Client: The target is a bacterial lactoylglutathione lyase, and the site is a patch of strands with neighbouring loops and helix.

Target sequence: MKLKFNHIGIACENISEVIVFLESTFNIVSKSKIIYHENHGVDACLLTNDDGTNIELVSGKNIESFVKKKQFLYHSCWEVNNIETAIKNFCDNDAVLISEPKESLLFNNRKVAFLYTSVGILELLESE

Starting nanobody: QVQLVESGGGSVQPGGSLRLSCVVSGYTPKKYGIGWFRQVPGKGLEWVSGIFTPVDFTYYADSVKGRFTISQDNAKNTVYLQMNSLKPEDTAMYYCAAGSRYSKKGGDYSYWGKGTQVTVSS

Consultant: Numbering is sequential along each chain, not an antibody scheme. The binder's CDR2 covers the target's Phe66, Val96, Ile98 and Tyr116, while CDR1 reaches its Asp94. Every structure and outcome here is a computed prediction, untested by experiment.

Client: The first round swaps binder Phe52 to Ile and Ser100 to Met. What happens?

Consultant: The pair is predicted to be harmful. Phe52 in CDR2 lies against target Val96, Ile98 and Tyr116, while Ser100 in CDR3 only grazes Val96. The variant has no reliable placement, perhaps because isoleucine covers less of that patch. The start remains the running best.

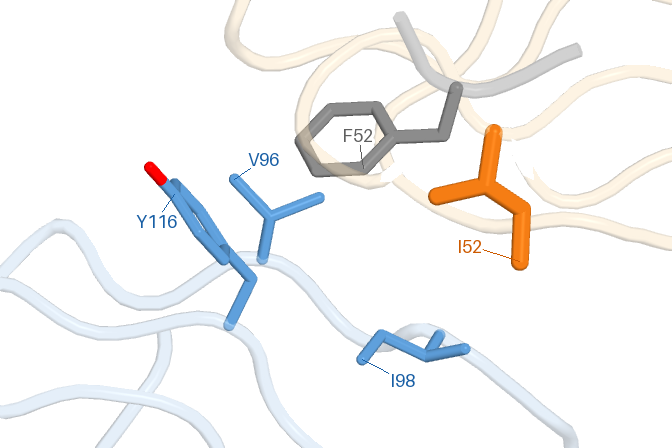
Phe52 to Ile beside target Val96, Ile98 and Tyr116, with the old side chain gray, the new orange and the target's residues blue. Here and below, any dashes link polar atoms that lie close in one sampled model; only those that persist from model to model count as bonds in the text.

Client: What about Lys31 to Arg with Phe52 to Tyr?

Consultant: Predicted binding is weaker. Lys31 in CDR1 hydrogen-bonds to the backbone of target Asp94. The swaps preserve charge and aromaticity, yet the pose becomes uncertain, and neither can be singled out.

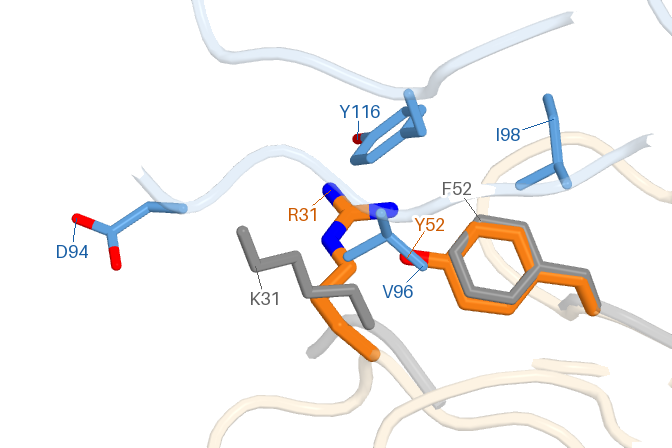
Phe52 to Tyr and Lys31 to Arg, overlaid on the earlier pose, with target Asp94, Val96, Ile98 and Tyr116.

Client: Asp56 to His and Phe57 to Val?

Consultant: These are expected to hurt. In CDR2, Asp56 touches target Ser65, and Phe57 spans target Asn62, Phe66 and Ile98. Valine may be too short for that job, though the new contacts are unclear.

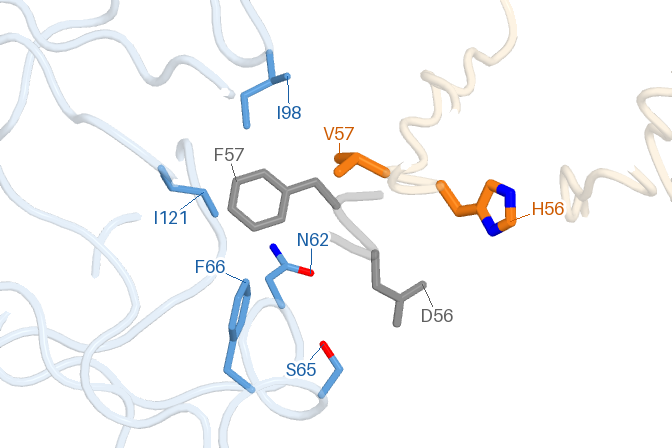
Phe57 to Val and Asp56 to His near target Asn62, Ser65, Phe66 and Ile98.

Client: And Phe52 to His with Pro54 to Phe?

Consultant: That is expected to be a weaker binder. Both original residues lean on target Tyr116, and the variant finds no dependable pose. Histidine is more polar, and losing proline may loosen CDR2.

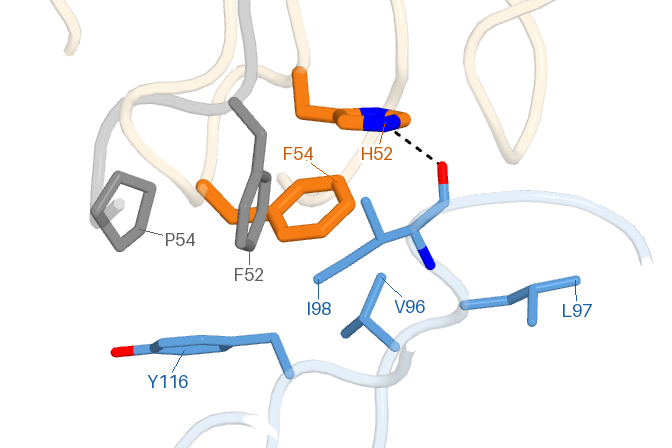
Phe52 to His and Pro54 to Phe beside target Val96, Ile98 and Tyr116.

Client: How about Phe52 to Asn and Pro54 to Asp?

Consultant: Predicted binding is again weaker, with no trustworthy geometry. Polar side chains probably make poor substitutes for nonpolar contacts around the target's Val96, Ile98 and Tyr116.

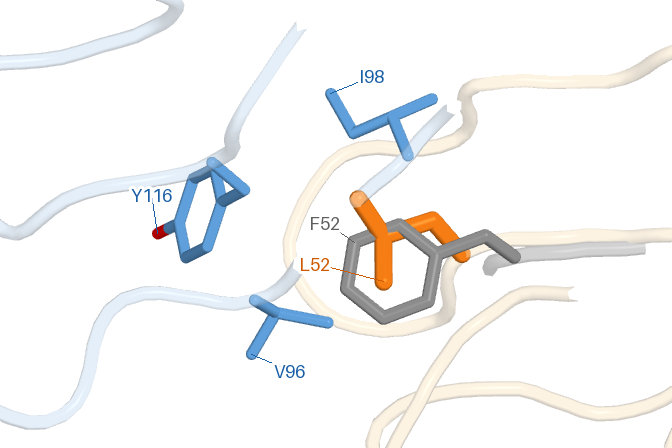
Phe52 to Asn and Pro54 to Asp, overlaid on the earlier pose, with target Val96, Ile98 and Tyr116.

Client: What of Phe52 to Leu with Tyr59 to Glu?

Consultant: They are predicted to be harmful. Tyr59 in CDR2 hydrogen-bonds to the backbone of target Ile98. The new contacts are unresolved, but glutamate cannot donate that bond, and leucine lacks the flat face of Phe52.

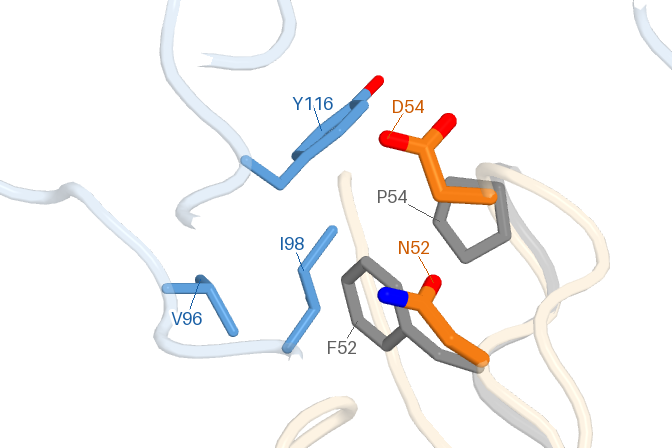
A swap at binder Phe52 beside target Val96, Ile98 and Tyr116.

Client: Next, Gly33 to Ile and Val55 to Leu?

Consultant: This pair is expected to help and becomes the running best. Leu55 in CDR2 keeps valine's contacts with target Phe66, Tyr116 and Ile121, while position 33 in CDR1 has no steady partner either way. Elsewhere, binder Tyr102 gains a backbone hydrogen bond with target Leu97 and contacts with Ile98 and Glu100. The added bulk may reseat the loops.

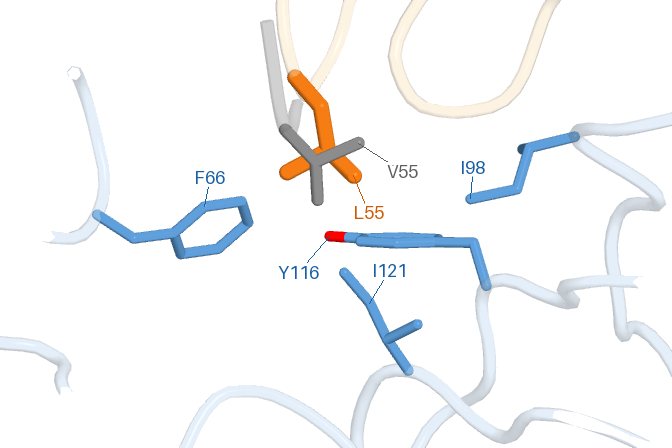
Val55 to Leu among target Phe66, Ile98, Tyr116 and Ile121.

Client: On that design, Ser100 to Arg and Tyr102 to Val?

Consultant: Predicted binding is stronger, so both carry forward. Where serine hardly reached the target, Arg100 forms a salt bridge with its Asp94 and a backbone hydrogen bond with its Leu97. Val102 keeps its own backbone bond to Leu97, and binder Arg101 gains a salt bridge with target Glu84. Charge pairing plausibly outweighs the contacts CDR2 loses with target Ile121 and Asn62.

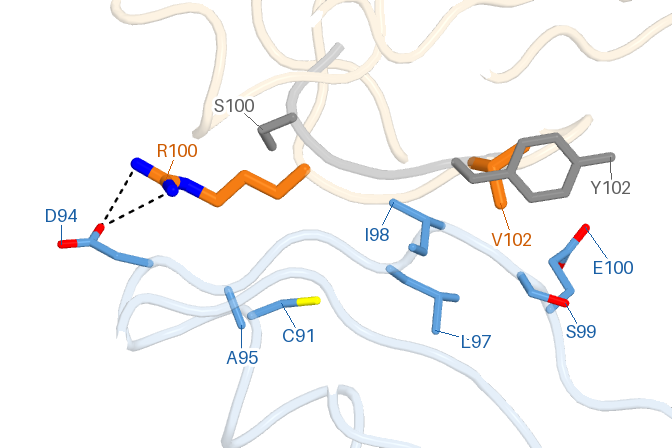
Tyr102 to Val and Ser100 to Arg along target Asp94, Leu97, Ile98 and Glu100.

Client: Ile33 to Val with Ser103 to Arg?

Consultant: They are expected to hurt badly. Ile33 now rests on target Val96, and Ser103 in CDR3 brushes target Glu100. The variant cannot be placed with confidence, so lost packing and crowding by arginine are only guesses.

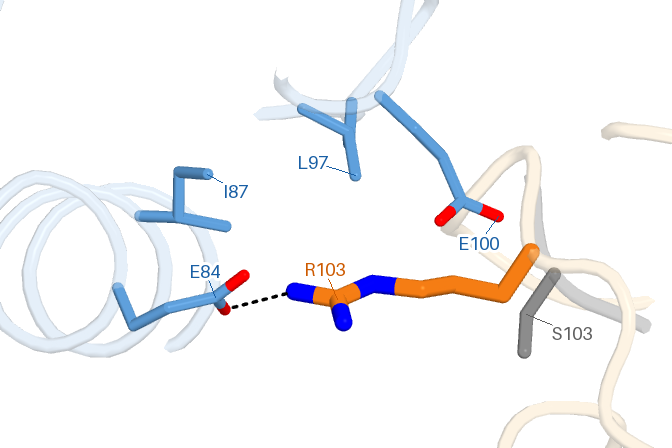
Ser103 to Arg near target Glu84, Ile87, Leu97 and Glu100.

Client: What about Pro54 to Phe and Leu55 to Tyr?

Consultant: This is expected to be a weaker binder. Phe54 presses on target Tyr116, which proline now only skims, and Tyr55 adds target Ile121 to leucine's partners, Phe66 and Tyr116. These contacts do not explain the decline.

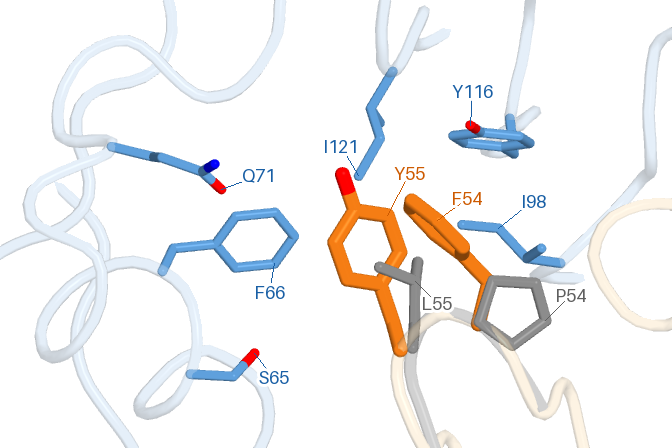
Leu55 to Tyr and Pro54 to Phe beside target Phe66, Tyr116 and Ile121.

Client: Ile33 to His and Tyr59 to Arg?

Consultant: Predicted binding is much weaker, and the pose is uncertain. Ile33 sits on target Val96, while Tyr59 both touches target Ile98 and bonds to its backbone. Polar or charged replacements probably suit these greasy neighbours poorly.

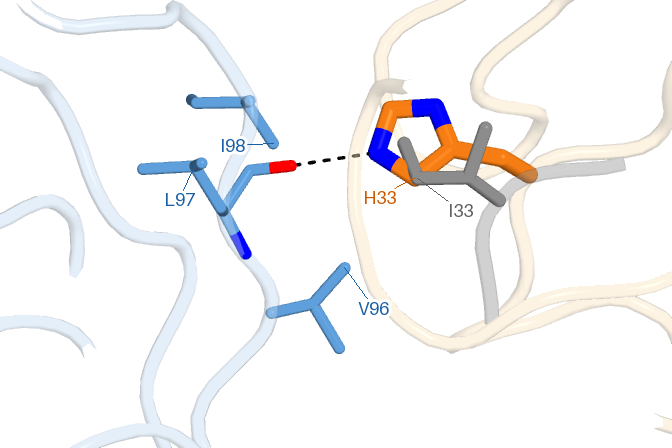
Ile33 to His beside target Val96, Leu97 and Ile98.

Client: And Tyr59 to Phe with Arg101 to Lys?

Consultant: Together they are predicted to be very harmful, leaving no credible placement. Phenylalanine lacks the hydroxyl for bonding to target Ile98. Lysine keeps the charge but may not reproduce arginine's salt bridge with target Glu84 and contact with Leu97. Either could be responsible.

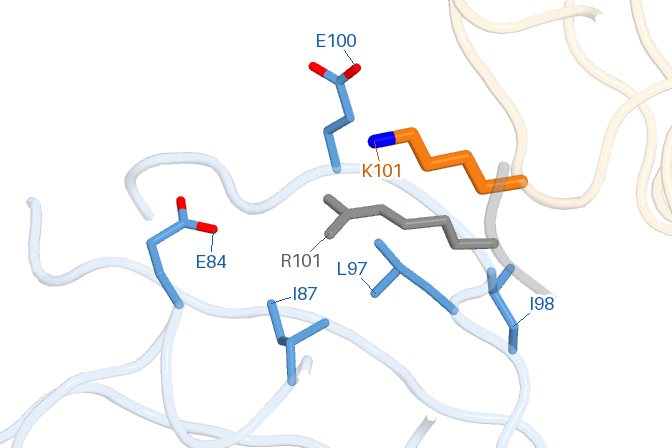
Arg101 to Lys near target Glu84, Leu97 and Glu100.

Client: This round has Lys30 to Arg, Lys105 to Asp and Tyr109 to Arg. How does it fare?

Consultant: The trio is predicted to be helpful and joins the running best. Arg30 in CDR1 lies against target Tyr116 as lysine did, and the two CDR3 positions have no steady contact before or after. Binder Arg101 gains contact with target Glu100, while binder Val102 leaves target Ser99. None of this clearly explains the gain.

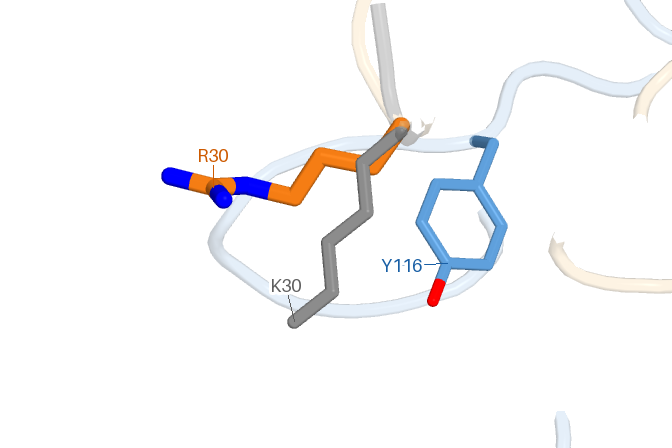
Lys30 to Arg beside target Tyr116.

Client: Tyr32 to Leu and Val102 to Tyr?

Consultant: That is expected to be a far weaker binder. Position 32 in CDR1 loses its faint touch on target Val96. Tyr102 retains contact with target Glu100 and bonds to the Leu97 backbone, and CDR3 gains other hydrogen bonds. However, binder Arg30 leaves target Tyr116, and binder Lys31 loses its salt bridge with target Asp94. The CDR1 losses may dominate.

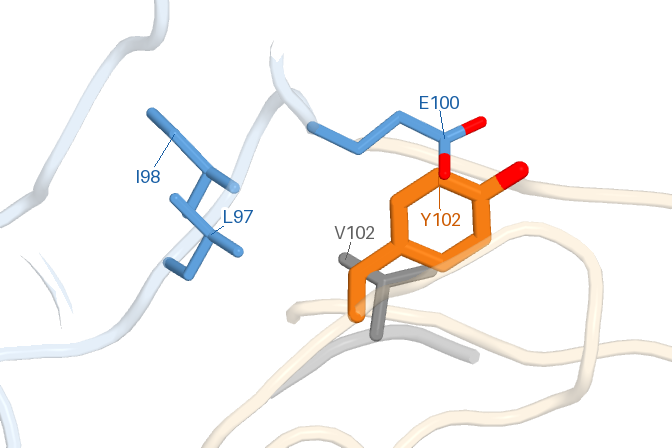
Val102 to Tyr beside target Leu97, Ile98 and Glu100.

Client: Lys31 to Ile with Tyr32 to Leu?

Consultant: These are expected to hurt greatly, and the new contacts are unresolved. Isoleucine cannot make lysine's salt bridge with target Asp94. Still, Leu32 appears in the previous round too, so Tyr32 may matter beyond its light touch on target Val96.

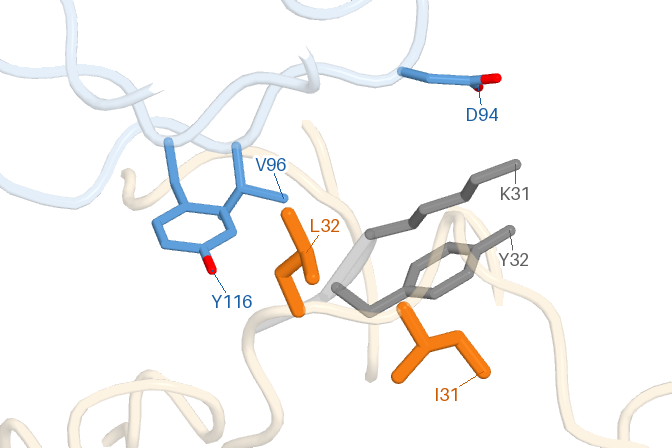
Lys31 to Ile and Tyr32 to Leu, overlaid on the earlier pose, with target Asp94, Val96 and Tyr116.

Client: What about Thr53 to Gly and Phe57 to Leu?

Consultant: Predicted binding is stronger, and both are kept. Leu57 rests on target Ile98 as phenylalanine did, and position 53 has no steady contact in either form. The contacts offer no explanation, though glycine might relax CDR2.

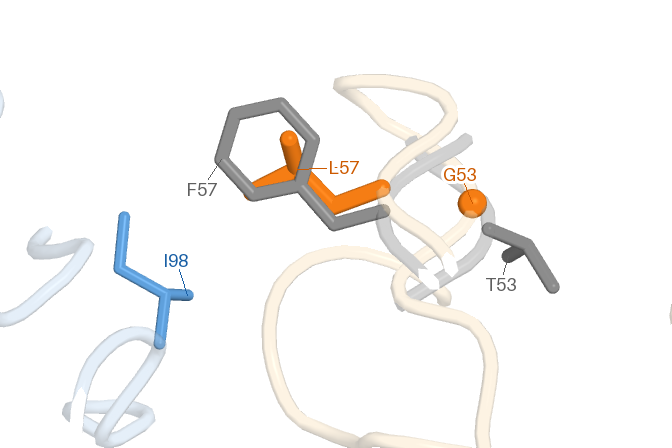
Phe57 to Leu and Thr53 to Gly with target Ile98.

Client: Which design is best overall?

Consultant: That one, with predicted binding far stronger than the start's and a confidently modelled interface.

Its sequence: QVQLVESGGGSVQPGGSLRLSCVVSGYTPRKYIIGWFRQVPGKGLEWVSGIFGPLDLTYYADSVKGRFTISQDNAKNTVYLQMNSLKPEDTAMYYCAAGRRVSKDGGDRSYWGKGTQVTVSS

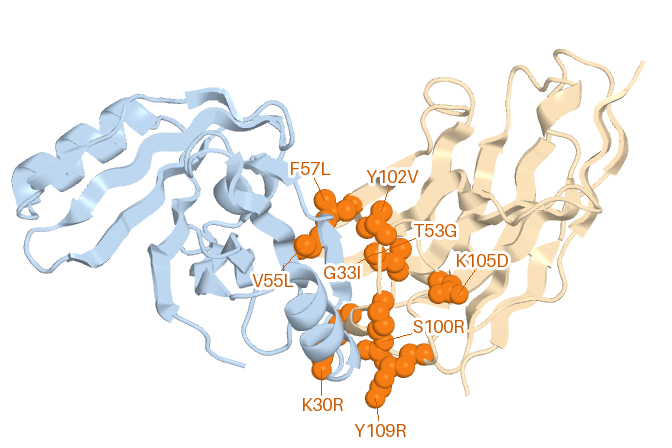
The whole final complex, target pale blue and binder pale orange, with side chains that differ from the start as orange spheres.

Client: So what does this target want from a binder?

Consultant: The predictions favor a nonpolar centre over the target's Phe66, Val96, Ile98 and Tyr116. The binder supplies it with aromatic Phe52 and aliphatic Ile33, Leu55 and Leu57, plus Tyr59, which also bonds to the Ile98 backbone.

Around that centre, they favor positive side chains facing the target's acids: binder Lys31 and Arg100 at Asp94, Arg101 at Glu84 and Glu100, and Arg109 at Asp92. Binder Arg100 also pairs its backbone with target Leu97.

Since the swaps come in groups, individual credit is tentative. The predictions argue against replacing binder Phe52, Tyr59, Tyr32 or Ile33, removing the charge at 31, or putting aromatics at both 54 and 55.